The site on this bacterial 3-hydroxybutyrate dehydrogenase posed a mixed chemical problem. A binder had to satisfy the backbone of an exposed strand, cover the greasy helical faces on either side of it, and accommodate charged loops at the rim.

Target sequence: MLNLMLRAPFYLSKLTIPHMRNSREGTGAIGNMASIHAHISTLNKPVYNITKFGLRALTQSIAAEGEGKIRSFTVSTGFVKTALTLNQIPAQADQRGITPEEVVRDVMLGPSRVKEMMSPIEVANLFLFGFSRHAKYLIGGDLLFDGGVVKTYAQRKAG

Starting 90-residue minibinder: DEDDDEDDDELLEELEDLIDFFEEEGVFAAFFYGEDDDDPDVVFVQPPPDDDPEIAELWKDVIAELFKRMPKSDKKKSLKFLNEIKKELK

Every structure and outcome described here was computed, by predicting the complex and assessing its interface, and none was measured.

In the starting model, the binder's second strand paired with the target strand around Ala29 and Gly31. Its second helix lay across target Met33, Val123, Ala124 and Phe127, and an acidic loop met target Arg24 and Arg133. Each step applied swaps to the best design so far, called the parent.

## Step 1: The pairing strand

V42I/F44L came out ahead in the prediction and became the parent. Binder Ile42 kept valine's contact with target Met20 and also reached His19, though it gave up backbone pairing with Thr27. Binder Leu44 touched target Leu12, Thr16 and Ile30, just as phenylalanine had. Aliphatic side chains apparently suited this helix face, but neither swap was tested alone.

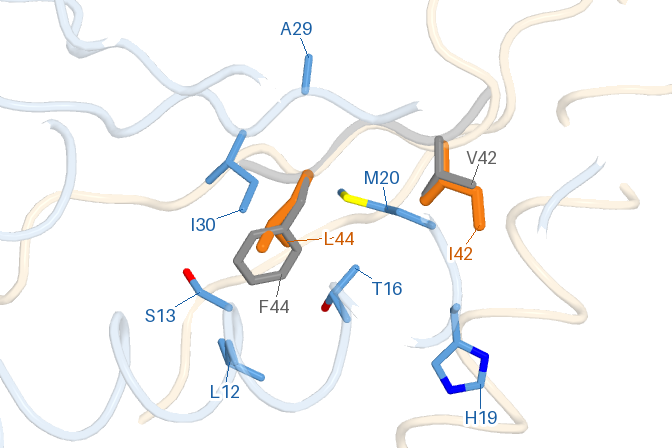
V42I/F44L near target Thr16, His19, Met20 and Ile30, with old side chains in gray, new ones in orange and target residues in blue. Throughout, dashed lines are the polar contacts of just the one model drawn; only those that persist from model to model count as bonds in the text.

## Step 2: The first strand and two loops

A29W/D38Q/D50E ranked worse. At binder position 29, tryptophan lost alanine's contact with target Leu12, perhaps because the ring did not fit. Neutral binder Gln38 could not keep aspartate's salt bridge to target Arg133. New salt bridges, from binder Glu50 to target Lys52 and binder Asp39 to target Arg133, did not rescue the set.

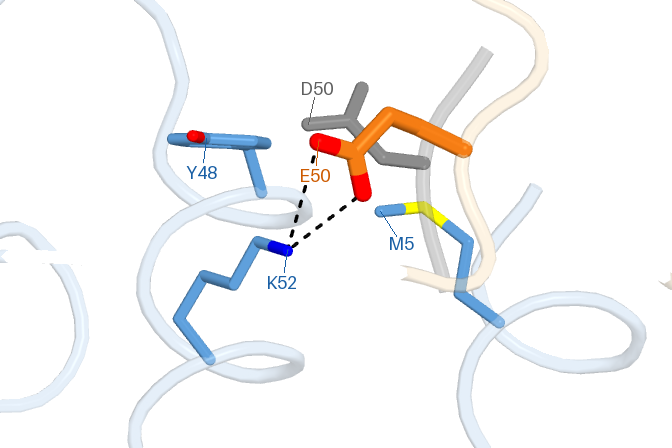
D50E beside target Met5, Tyr48 and Lys52.

## Step 3: Smaller polar side chains

I42T/E54D fell behind the parent in the prediction. Binder Thr42 hydrogen-bonded to the backbone of target Thr27 but no longer covered His19 and Met20, plausibly a poor trade on a largely nonpolar patch. The shorter binder Asp54 stayed against target Leu84 and lost the hydrogen bond to Gln88.

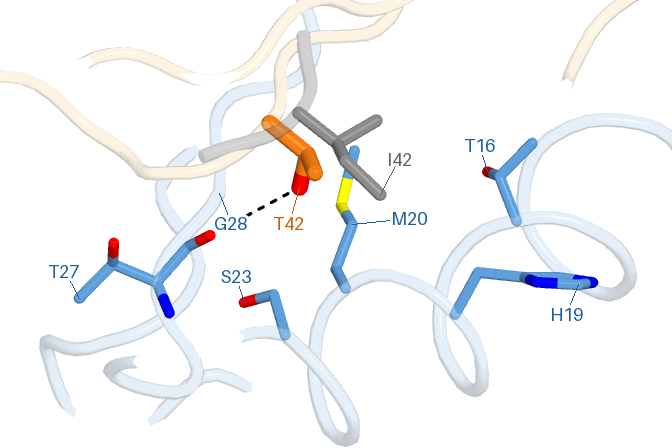
I42T among target His19, Met20, Ser23 and Thr27.

## Step 4: Aromatics on the second helix

P48E/E65Y/R69W ranked far worse, and no reliable binding mode was predicted. In the parent, binder Pro48 had grazed target Met33, Glu65 had rested on target Ala124, and Arg69 had met target Asn125 and Leu128. The large rings may have crowded that helix, or losing proline may have loosened the loop, but the model could not say.

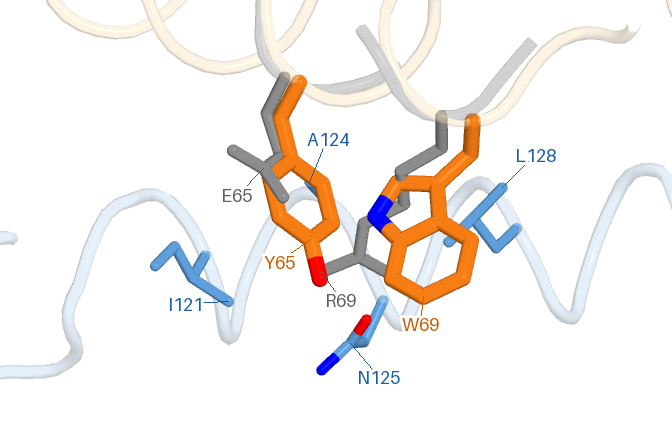
E65Y/R69W near target Ile121, Ala124, Asn125 and Leu128.

## Step 5: Strand and helix together

With I42T/V43F/E57Y, the design came out far behind, again without a trustworthy predicted arrangement. The swaps disturbed three contacts at once: binder Ile42 on target His19 and Met20, Val43 on target Phe131, and Glu57 on target residues 82 to 84. Added bulk was a possible cause, though unproven.

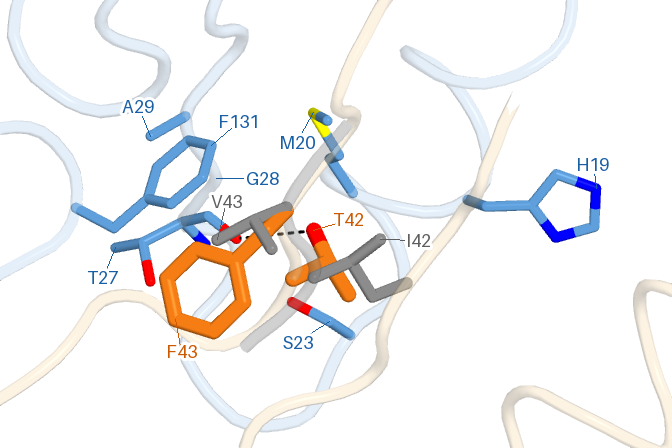
I42T/V43F with target His19, Met20, Ala29 and Phe131.

## Step 6: The proline before the strand

P40I/E57N/W59F ranked far worse. Binder Pro40 had nestled against target Gly28, Ala29 and Phe131, whereas isoleucine only brushed Thr27 and Gly28. The neighboring binder Asp41 lost part of its hold on the target loop, suggesting that proline's rigid ring helped shape this turn. Binder Asn57 lacked glutamate's hydrogen bond to the target Leu84 backbone, and Phe59 lost tryptophan's contact with target Met33.

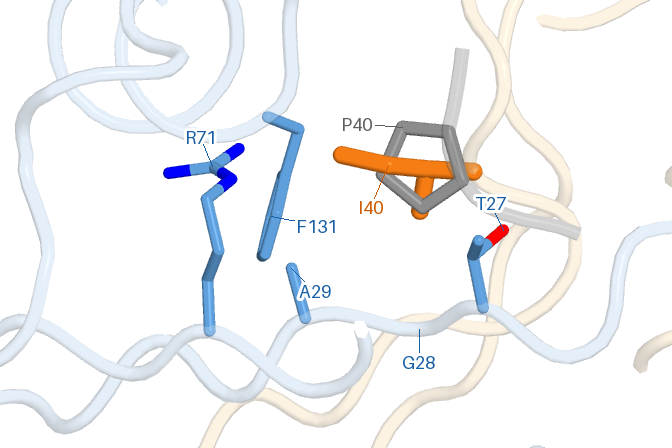
P40I beside target Thr27, Gly28, Ala29 and Phe131.

## Step 7: One more carbon at two positions

D36E/V62L came out far behind in the prediction, conservative as it looked. Binder Glu36 kept aspartate's charge but not its salt bridge to target Arg133. Binder Leu62 still touched target Val123, Ala124 and Phe127, but lost valine's contact with Met33. Either position may have depended on exact side-chain length.

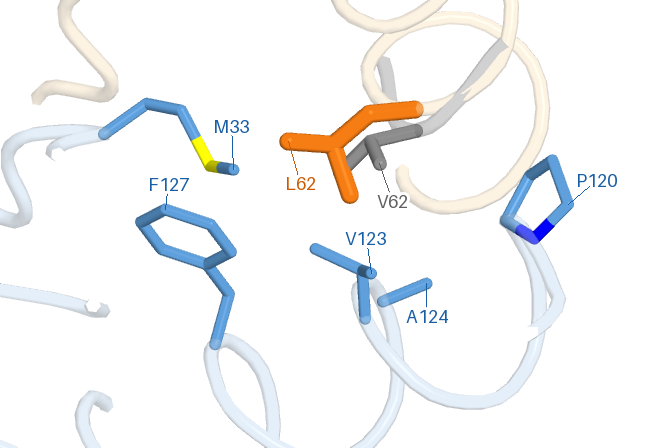
V62L among target Met33, Val123, Ala124 and Phe127.

## Step 8: Nonpolar replacements

V43A/E54I ranked about level with the parent, which was retained. Binder Ala43 still reached target Phe131. Binder Ile54 stayed on target Leu84 without the hydrogen bond to Gln88. That bond thus seemed dispensable, which pointed tentatively to Thr42 as the larger problem in step 3.

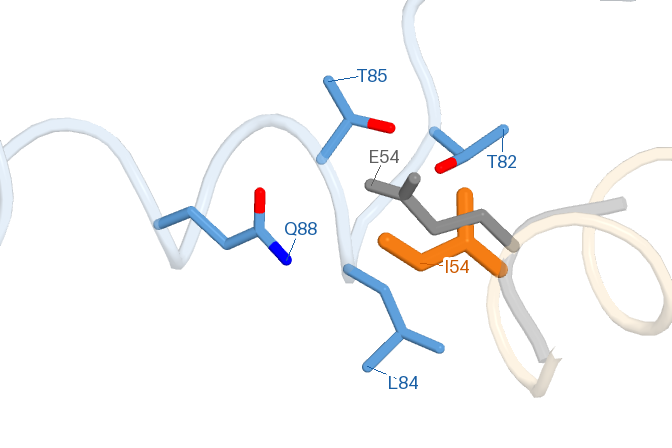
E54I near target Thr82, Leu84, Thr85 and Gln88.

## Step 9: Acids on the second helix

L58E/R69E ranked far worse and yielded no dependable model of the complex. Binder Leu58 had sat among target Met33, Val80, Thr82, Pro120 and Val123, where a carboxylate would probably shed water without finding a countercharge. The charge reversal at binder position 69, beside target Asn125 and Leu128, may also have contributed.

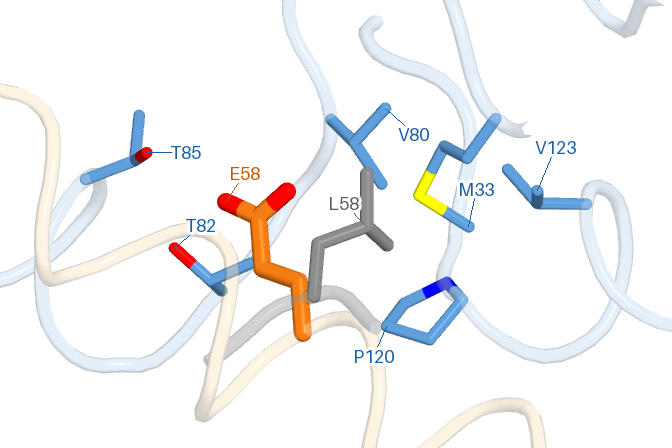
L58E laid onto the parent's pose, among target Met33, Val80, Pro120 and Val123.

## Step 10: Loop, strand and third helix

D39W/L44I/F81T left the ranking essentially unchanged, and the parent stayed. Binder Trp39 traded a hydrogen bond to the target Arg133 backbone for packing on Leu128 and Phe131. Binder Ile44 shifted from target Leu12 and Ile30 toward Met20 while keeping its strand pairing. Binder Thr81 lost phenylalanine's contact with target His19. Gains and losses may have cancelled.

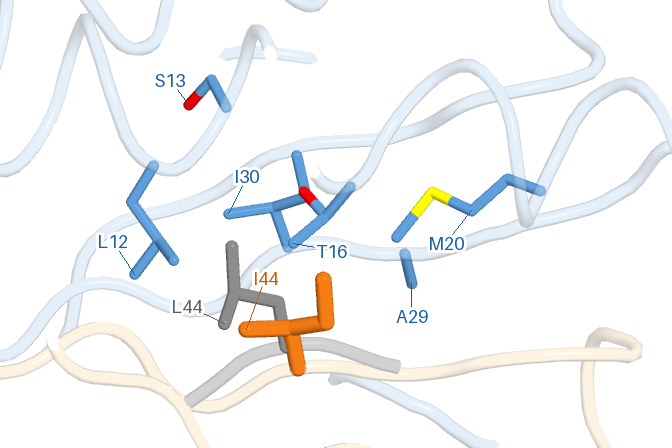
L44I with target Leu12, Thr16, Met20 and Ile30.

## Step 11: Around the first strand

V27L/A29G came out ahead in the prediction and was carried forward. Binder Leu27 extended valine's contact with target Leu12 to include Tyr11, while binder Gly29 nearly withdrew from Leu12. Together with the tryptophan in step 2, this suggested that position 29 had little use for bulk and that the patch was better reached from position 27. The two effects were not separated.

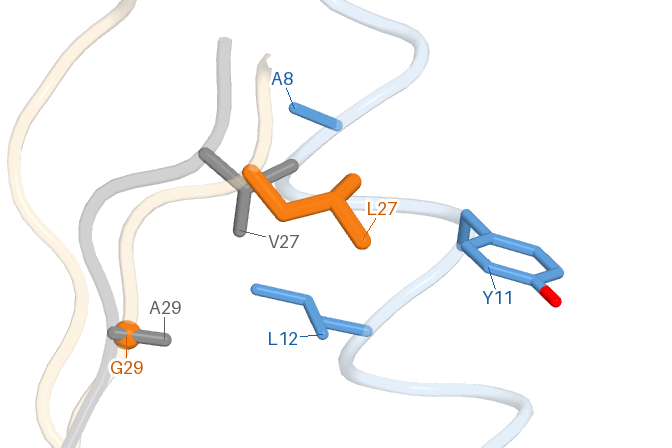
V27L/A29G beside target Ala8, Tyr11 and Leu12.

## Step 12: The nonpolar face of the second helix

L58A/W59F/L66I ranked better and became the new parent. Binder Ala58 kept only target Val80 from leucine's broad patch, Phe59 replaced tryptophan on target Met33, and Ile66 held target Ala124 and Phe127 while releasing Leu128. These losses did not explain the gain, although trimming may have let the helix settle, since binder Val62 now reached target Pro120. W59F had also appeared in step 6, so that setback need not have been its doing.

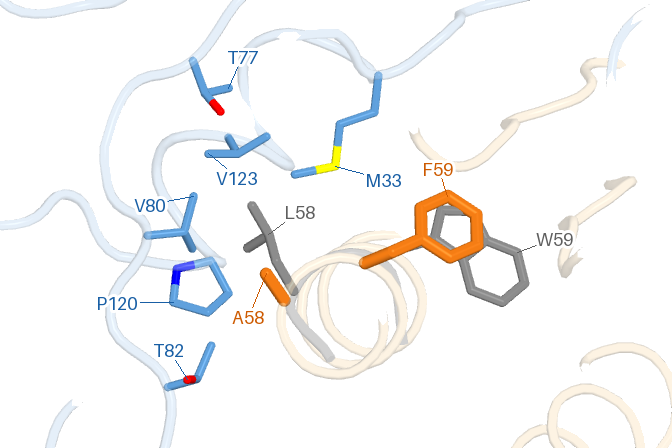
L58A/W59F among target Met33, Val80, Thr82 and Pro120.

## Step 13: First strand and third helix

A30M/I85V ranked worse. Binder position 30 made no lasting target contact with either side chain, and binder Val85 touched target Leu15 more consistently than isoleucine had. Elsewhere, binder Glu57 lost a hydrogen bond to target Thr82. The contacts offered no clear explanation.

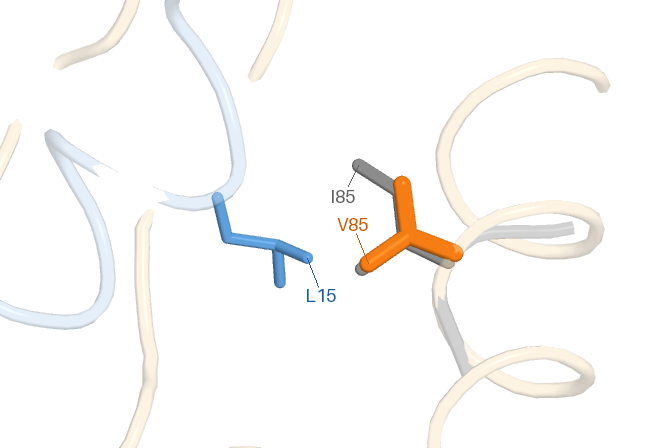
I85V next to target Leu15.

## Step 14: Two prolines

F31P/D50P landed far behind in the prediction. Binder Asp50 had formed a hydrogen bond to target Tyr48 and a salt bridge to Lys52. Proline made neither, although binder Asp51 picked up both partners. Binder Phe31 had lacked a steady target contact and Pro31 only skimmed target Thr16, but proline has no backbone NH and may have disrupted the binder's own sheet.

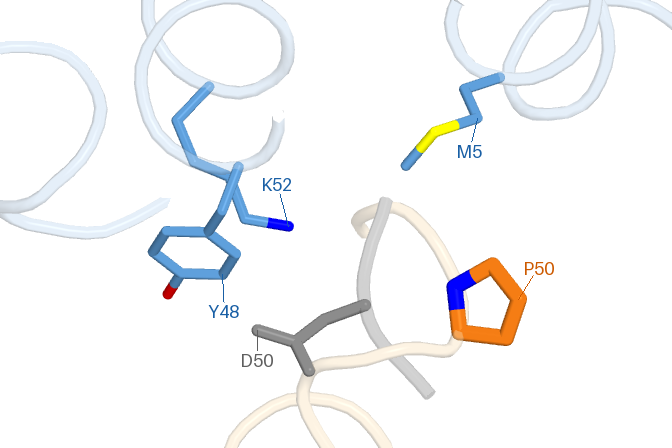
D50P near target Met5, Tyr48 and Lys52.

## Step 15: Strand, loop and helix end

V43I/P48V/R69Q ranked worse than the parent. Binder Ile43 stayed on target Phe131. Binder Val48 replaced proline's packing on target Met33 with backbone pairing and touched Lys52 and Leu55. Binder Gln69 exchanged contact with target Ile121 for a hydrogen bond to Asn125. Meanwhile, binder Pro49 and Asp50 lost packing on target Leu6 and Lys52, respectively, so a shifted loop may have offset the additions.

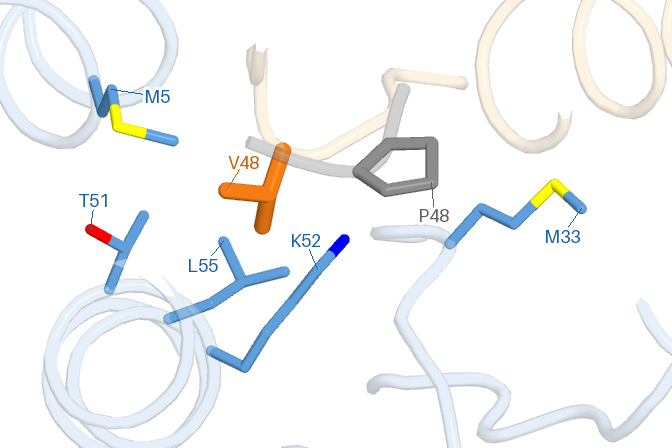
P48V among target Met33, Thr51, Lys52 and Leu55.

## What the target wants

The best design came from step 12 and carried V27L/A29G/V42I/F44L/L58A/W59F/L66I. It ranked far better than the start, with a confidently predicted interface.

Final sequence: DEDDDEDDDELLEELEDLIDFFEEEGLFGAFFYGEDDDDPDIVLVQPPPDDDPEIAEAFKDVIAEIFKRMPKSDKKKSLKFLNEIKKELK

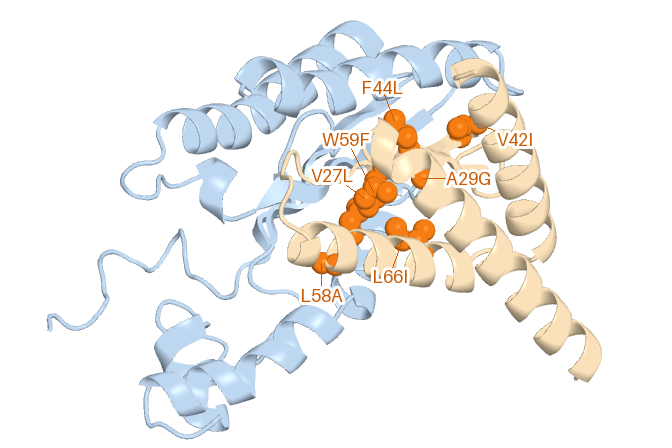
The whole final complex, with the target in pale blue, the binder in pale orange and side chains that differ from the start as orange spheres.

The predictions favored a binder strand paired with the backbone of target Ala29, Gly31 and Met33. Along it, they preferred isoleucine at binder position 42 against target His19 and Met20, a small nonpolar residue at 43 against target Phe131, and leucine or perhaps isoleucine at 44 against target Thr16. Nearby, leucine at binder position 27 with glycine at 29 did well.

On the binder's second helix, the favored face was nonpolar and modest in size: Ala58, Phe59, Val62 and Ile66, covering target Met33, Val80, Pro120, Val123, Ala124 and Phe127. Acids belonged at the rim, with binder Asp36 and Asp38 on target Arg133, Asp41 on target Arg24, Asp50 on target Lys52, and Glu57 hydrogen-bonded to target Thr82 and Leu84.

The predictions disfavored sets that replaced binder Pro40, Pro48 or Arg69, put threonine at 42 or charge at 58, lengthened 36 and 62, or introduced prolines at 31 and 50. The same held for sets with large rings at 29, 43, 57 or 65. Because every swap came with others, these warnings applied to combinations more firmly than to single residues.